Minibinder design against KstR2

The target is the HTH-type transcriptional repressor KstR2 from Myxococcales.

Target sequence: MRVDELARDVGISKRTLYEQFRTKEDMARKALARRLERLRGGVDRLVATGGDESDQLREVMLLICRVYAKAQPAFHQDLESTPSLTELVAASRRDSFSKIEAVIRSGIDNGRFRADLDPRLVQRSLVAAVEGVLRPEILAEDGVTLDHAFQAILDLILNGLSRPV

Starting binder: SIKRKKELLKFLMSLTKDFKKDVKFWFEDNPEKKKKAQKLVDKFEKEIKDAQKDDKITQKDISKLFFKYFDVQKKVQKILD

The two are predicted to dock like this:
Amino acid sequence: MRVDELARDVGISKRTLYEQFRTKEDMARKALARRLERLRGGVDRLVATGGDESDQLREVMLLICRVYAKAQPAFHQDLESTPSLTELVAASRRDSFSKIEAVIRSGIDNGRFRADLDPRLVQRSLVAAVEGVLRPEILAEDGVTLDHAFQAILDLILNGLSRPV
Amino acid sequence: SIKRKKELLKFLMSLTKDFKKDVKFWFEDNPEKKKKAQKLVDKFEKEIKDAQKDDKITQKDISKLFFKYFDVQKKVQKILD
Repeated sequence: MRVDELARDVGISKRTLYEQFRTKEDMARKALARRLERLRGGVDRLVATGGDESDQLREVMLLICRVYAKAQPAFHQDLESTPSLTELVAASRRDSFSKIEAVIRSGIDNGRFRADLDPRLVQRSLVAAVEGVLRPEILAEDGVTLDHAFQAILDLILNGLSRPV
Repeated sequence: SIKRKKELLKFLMSLTKDFKKDVKFWFEDNPEKKKKAQKLVDKFEKEIKDAQKDDKITQKDISKLFFKYFDVQKKVQKILD
């Protein structure tokens, strides 16, 4: 339905209609921002707790997976059509990737992880494996649940990190 | 005219059903606020359904429903905040 036709037929100004559409976008942005802030806060708390970097990495990846890889189809459609939402996700991804790399680096520095691997390369490989395998079409084709595929990838990476040089 | 009134109500119902999906997603992590927001939208959806069955609905009545849709959005925005 055209905005011009709607405005005339309902007796509402075009300005009022555009303000209400912007209101809906603002609500979507606010809801997404709160969800991503909870993710950031959760990641920060997991990292701040300290202790075993292998456990930290596992818990951080599980939290990220819960927020992103359990994909809400309507949410992903909104992302494709709304630049302000895309920017929020991009910023959250950069923050998360930085913290994953920092945990890996901490594990290397503390002797928990093998020291012959680049923390940034490990972080990129982990994210690529997760994003490459945990797509709905691939999981459906292979008859594997999201949880099983994710745990397998995570176990593979964590075992590789723990091996002696 | 009567055809156009039916088209406007169908469009408003479509907007309202899309908004129901949004509310479910936006409040997924807060069941108390989700229930409050869902009650508002469900009540309004019923008003649209009643209007669709009203043979004597006027253009003024339809305009009031569109303004009420905007009001419901504002109330949900307040709950979200």

All structures and binding outcomes here are computed predictions, and none is measured.

The first candidate makes K21→R in the binder's first helix, where the lysine has no steady contact with the target. Against the parent (the best design so far, here the starting binder), it is predicted to tie, and it is not kept. The arginine only grazes target P73 and A74, so exchanging one positive side chain for another probably matters little here.

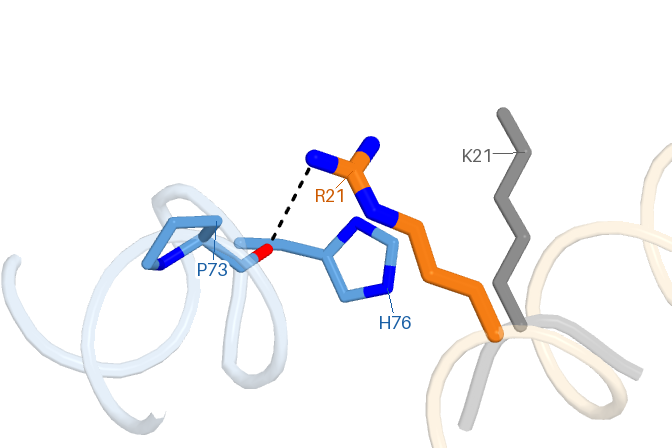
K21→R near target P73 and H76, with the old side chain in gray, the new one in orange and target residues in blue. Each close-up shows one of several predicted models, with close polar atoms joined by dashes; the text follows the consensus of the predictions, so the two can differ.

Next comes R4→W/L80→Y. Binder R4 forms a salt bridge with target D9, while L80, in the third helix, rests against target M27, K30 and A31 and makes a backbone hydrogen bond to R34. Grafting the pair onto the parent greatly loosens its predicted grip. The binder has no reliable modelled placement. Losing the charge pair or crowding the leucine's site could each be responsible.

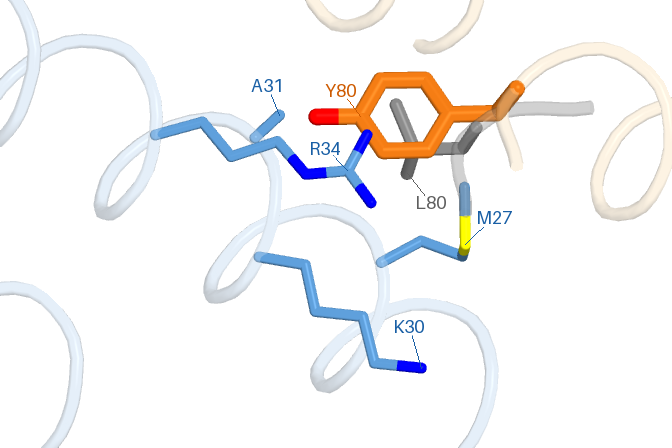
L80→Y with target M27, K30, A31 and R34.

F25→Q/L80→K replaces that same leucine along with binder F25, which lies against target R35 and F75 and makes a backbone hydrogen bond to R35. Predicted affinity worsens sharply, and again the complex cannot be modelled with confidence. Both changes remove hydrophobic surface, and the lysine would sit near the positive target K30 and R34, but their effects cannot be separated.

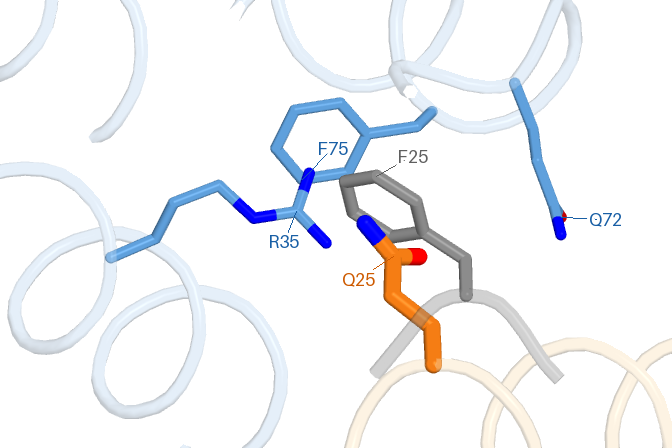
F25→Q with target R35, Q72 and F75.

F66→Y alters a ring in the binder's third helix that contacts target L6 and V10. The computed verdict is essentially unchanged binding, so F66 stays. Tyrosine touches the same residues, suggesting that the ring does the work and the hydroxyl is merely tolerated.

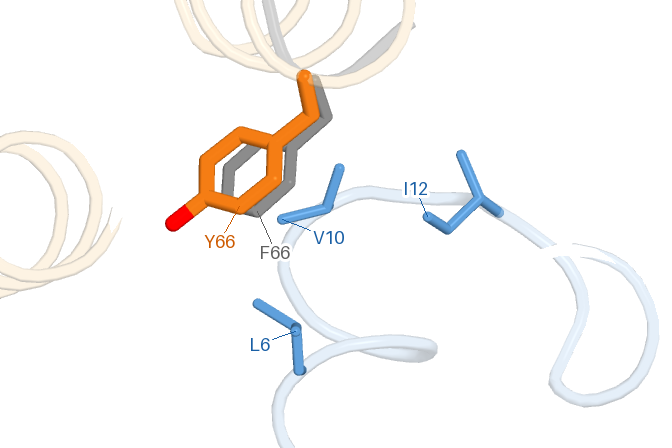
F66→Y with target L6, V10 and I12.

D81→W changes the binder's last residue, which has a salt bridge to target K30 and a backbone hydrogen bond to R34. With this change, predicted binding goes down. Tryptophan leans on K30 but keeps neither bond, and packing against a lysine is probably a poor substitute for pairing with its charge.

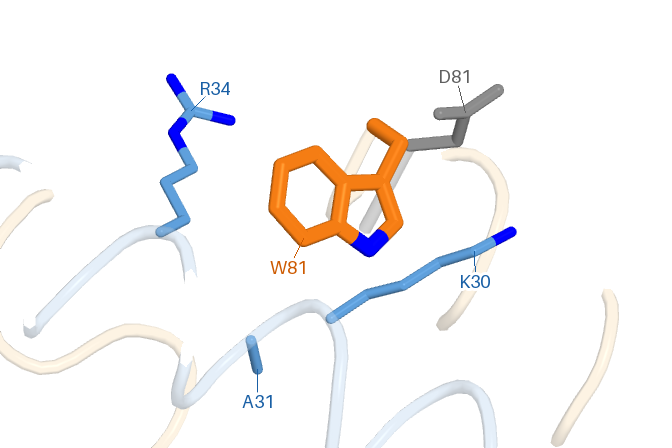
D81→W with target K30, A31 and R34.

Consider F25→T/W26→Y, in the binder's first helix, where F25 contacts target R35 and F75 and W26 covers target M27, A28 and A31. The pair is predicted to improve binding and becomes the parent. T25 touches F75 but loses the bond to R35, while Y26 keeps the tryptophan's partners and adds F75. Elsewhere, binder E28 gains a salt bridge to target R38, binder V76 and Q77 reach target M27 and T23 respectively, and a little contact is lost at the binder's C-terminus. The smaller side chains may let the helices settle closer, though neither change can be credited alone.

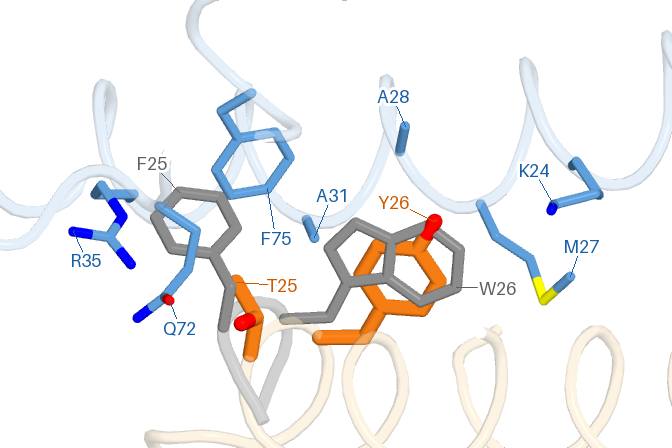
F25→T/W26→Y with target K24, M27, A28, A31, R35, Q72 and F75.

The next candidate is D22→Y/L80→Q. In the parent, binder D22 only brushes target K24 and A74, and L80 contacts target M27 and R34. Against that parent, the pair likely loses by a wide margin. Y22 lies against K24, and Q80 touches M27 and K30 and hydrogen-bonds to the M27 backbone. However, position 80 lets go of R34, and binder E28 loses its bridge to target R38. A polar group may suit the leucine's site poorly, although Y22 could share the blame.

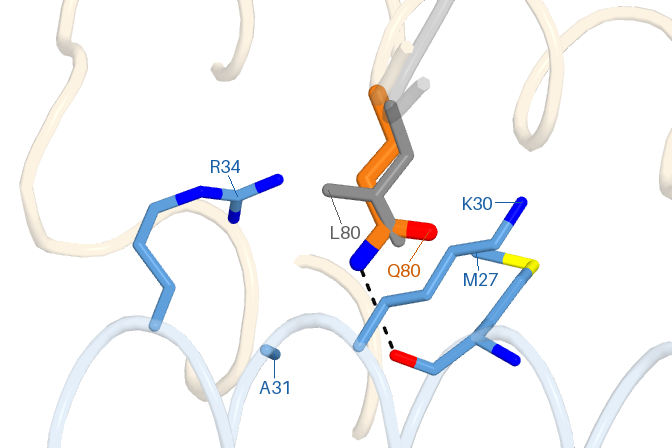
L80→Q with target M27, K30, A31 and R34.

R4→M/V41→I replaces the binder arginine paired with target D9 and a second-helix valine with no steady target contact. Adding these changes weakens the predicted grip severely. M4 hardly reaches D9, and I41 stays out of the interface. The lost salt bridge is the visible explanation, but an effect of I41 on the binder's own packing cannot be excluded.

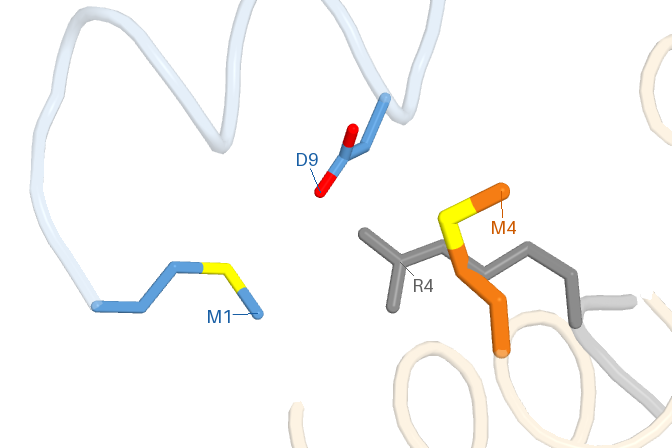
R4→M with target M1 and D9.

Q77→Y changes a third-helix binder residue that touches target T23 and M27 and hydrogen-bonds to D26. Computed affinity is much worse. The tyrosine spreads over target T23, D26, M27 and K30 and bonds to K30, but the D26 bond disappears, as does the bridge from binder E28 to target R38. The bulky ring may shift the binder, so touching more of the target need not mean a better fit.

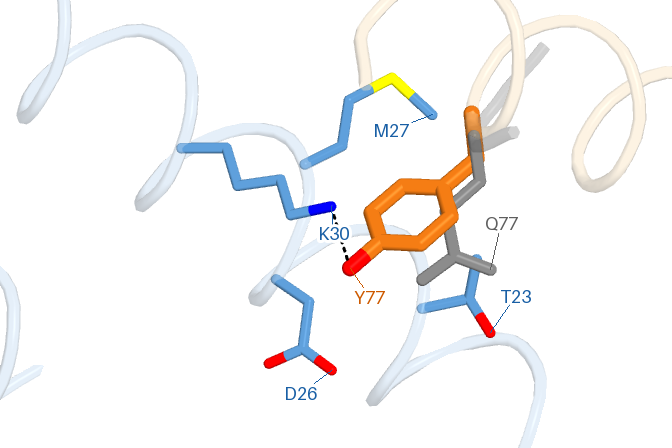
Q77→Y with target T23, D26, M27 and K30.

In Q59→W/F66→V, the original binder glutamine hydrogen-bonds to the backbone of target D9, and the phenylalanine sits on target L6 and V10. The predicted verdict is reduced binding. W59 rests on D9 without the bond, V66 contacts V10 and I12 but misses L6, and binder S63 loses its hold on target V10. Either change could be unseating this end of the third helix.

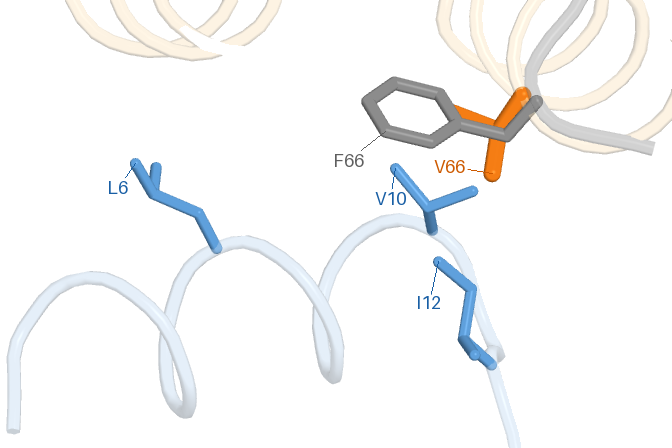
F66→V with target L6, V10 and I12.

L80→E changes only the binder leucine that contacts target M27 and R34. If you make this change, predicted binding drops steeply. Glutamate touches just target K30, with no salt bridge, and binder V76 also comes away from M27. Despite the positive charges nearby, the site appears to need a compact hydrophobic side chain, which also fits the paired candidates carrying Y, K or Q here.

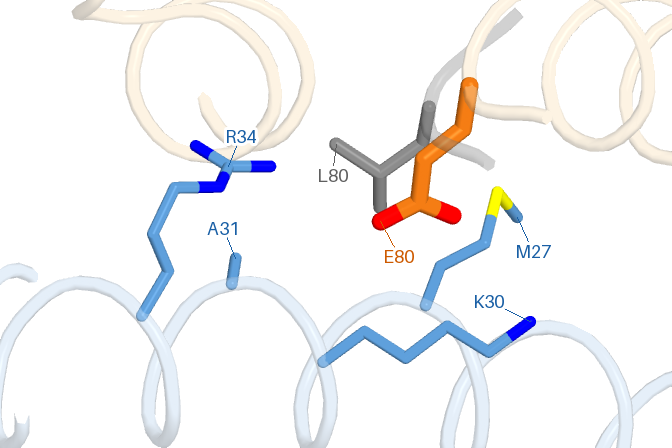
L80→E with target M27, K30, A31 and R34.

Take Y26→R, at the binder ring that covers target M27, A28, A31 and F75. It is expected to worsen binding greatly, and no dependable arrangement of the complex emerges. This nonpolar patch accepts tryptophan or tyrosine, and probably offers little to compensate for burying a charge.

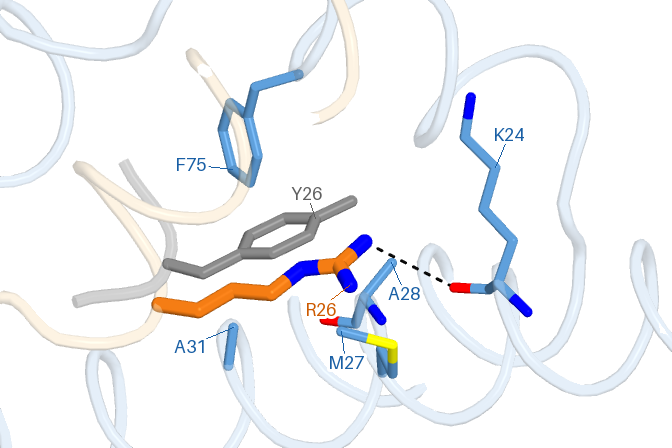
Y26→R with target K24, M27, A28, A31 and F75.

Q77→N shortens the binder side chain that contacts target T23, D26 and M27. Against the parent, it likely wins, and it is carried forward with T25 and Y26. Asparagine keeps the D26 hydrogen bond and the M27 contact and adds hydrogen bonds to target K30, including one involving backbone. Binder Q73 also reaches M27, while binder T25 and F70 lose target F75 and L17 respectively. The shorter amide seems well sized to engage D26 and K30 together.

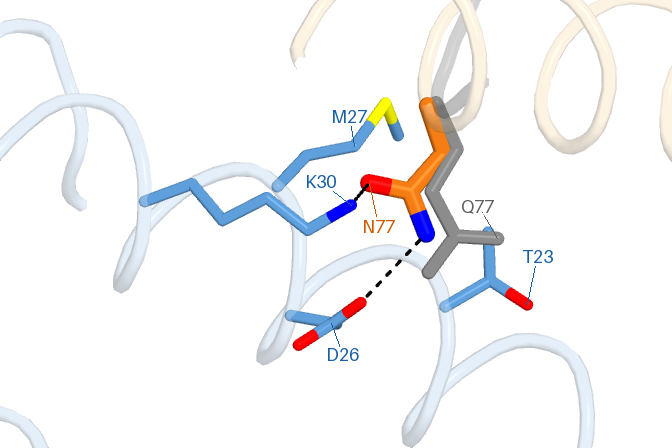
Q77→N with target T23, D26, M27 and K30.

Q73→R alters a third-helix binder residue that hydrogen-bonds to target Q20 and lies against M27. Grafted onto the new parent, it loosens the modelled grip substantially. Arginine bonds to the Q20 backbone and to target T23 but leaves M27, as does binder V76. Binder D22 and D29 gain salt bridges to target K24 and R35 respectively, while binder E28 loses its bridge to R38. The new polar contacts apparently do not make up for the weaker hold on M27 and R38.

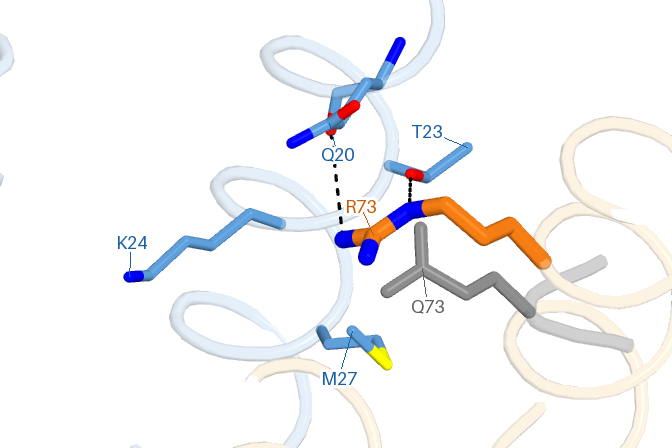
Q73→R with target Q20, T23, K24 and M27.

T25→H/K74→F changes two lightly engaged binder residues: T25 skims target R35 and A74, and K74 skims target T23. Predicted affinity worsens. H25 hydrogen-bonds to R35 and touches target F75, while F74 remains marginal. Binder V76 loses target M27, and N77 loses its backbone bond to target K30. Those losses may outweigh the gains, but the contacts do not show which change causes them.

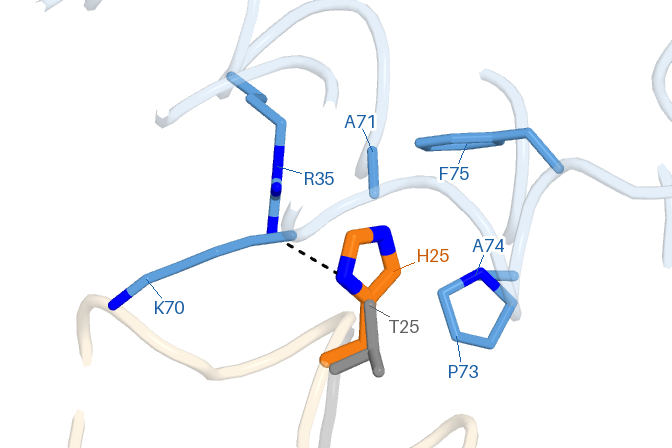
T25→H with target R35, K70, A71, P73, A74 and F75.

N77→S replaces the binder amide that bonds to target D26 and K30 and touches M27. The computed verdict is weaker binding. Serine keeps only the M27 contact, and although binder D22 and T25 gain contacts, binder E28 and Q73 lose target R38 and M27 respectively. Serine is probably too short to make the asparagine's hydrogen bonds.

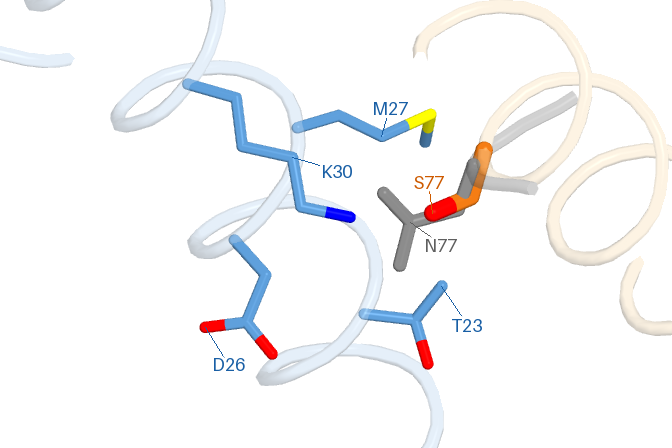
N77→S with target T23, D26, M27 and K30.

The best design overall carries F25→T/W26→Y/Q77→N. It is predicted to bind far better than the starting binder, with a confidently modelled interface.

Final binder: SIKRKKELLKFLMSLTKDFKKDVKTYFEDNPEKKKKAQKLVDKFEKEIKDAQKDDKITQKDISKLFFKYFDVQKKVNKILD

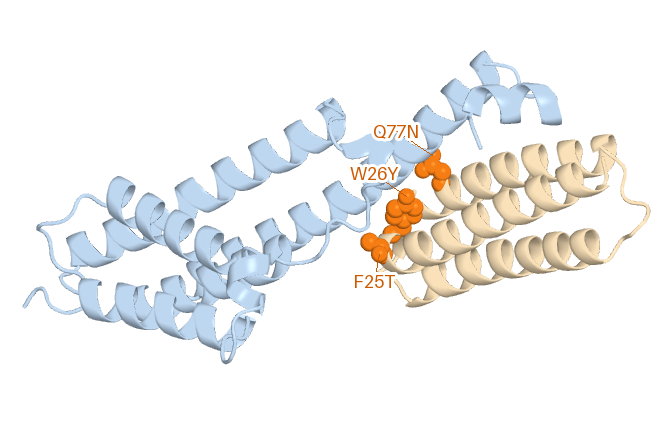
The whole final complex, with the target in pale blue, the binder in pale orange and the side chains that differ from the start as orange spheres.

The predictions favor a binder that surrounds target M27, using F19 and Y26 from the first helix and Q73, V76, N77 and L80 from the third. Position 26 suits an aromatic ring, with tyrosine beside T25 the best combination tried, and position 80 suits leucine. Position 77 does best with a short amide that bonds to target D26 and K30, and position 73 prefers glutamine to arginine. A second hydrophobic patch, including target M1, L6, V10 and I12, is covered by binder L8, F11, F66, F67 and F70, with tyrosine tolerated at 66. Beside it, binder Q59 and S63 hydrogen-bond to the target backbone.

Around these patches, the predictions favor complementary charges: binder R4 against target D9, binder E28 and D29 against the target's R35 and R38 region, and binder D81 against target K30. They argue against charged side chains at binder positions 26 and 80, a bulky ring or a very short side chain at 77, and trading salt bridges or coverage of M27 for extra contacts elsewhere.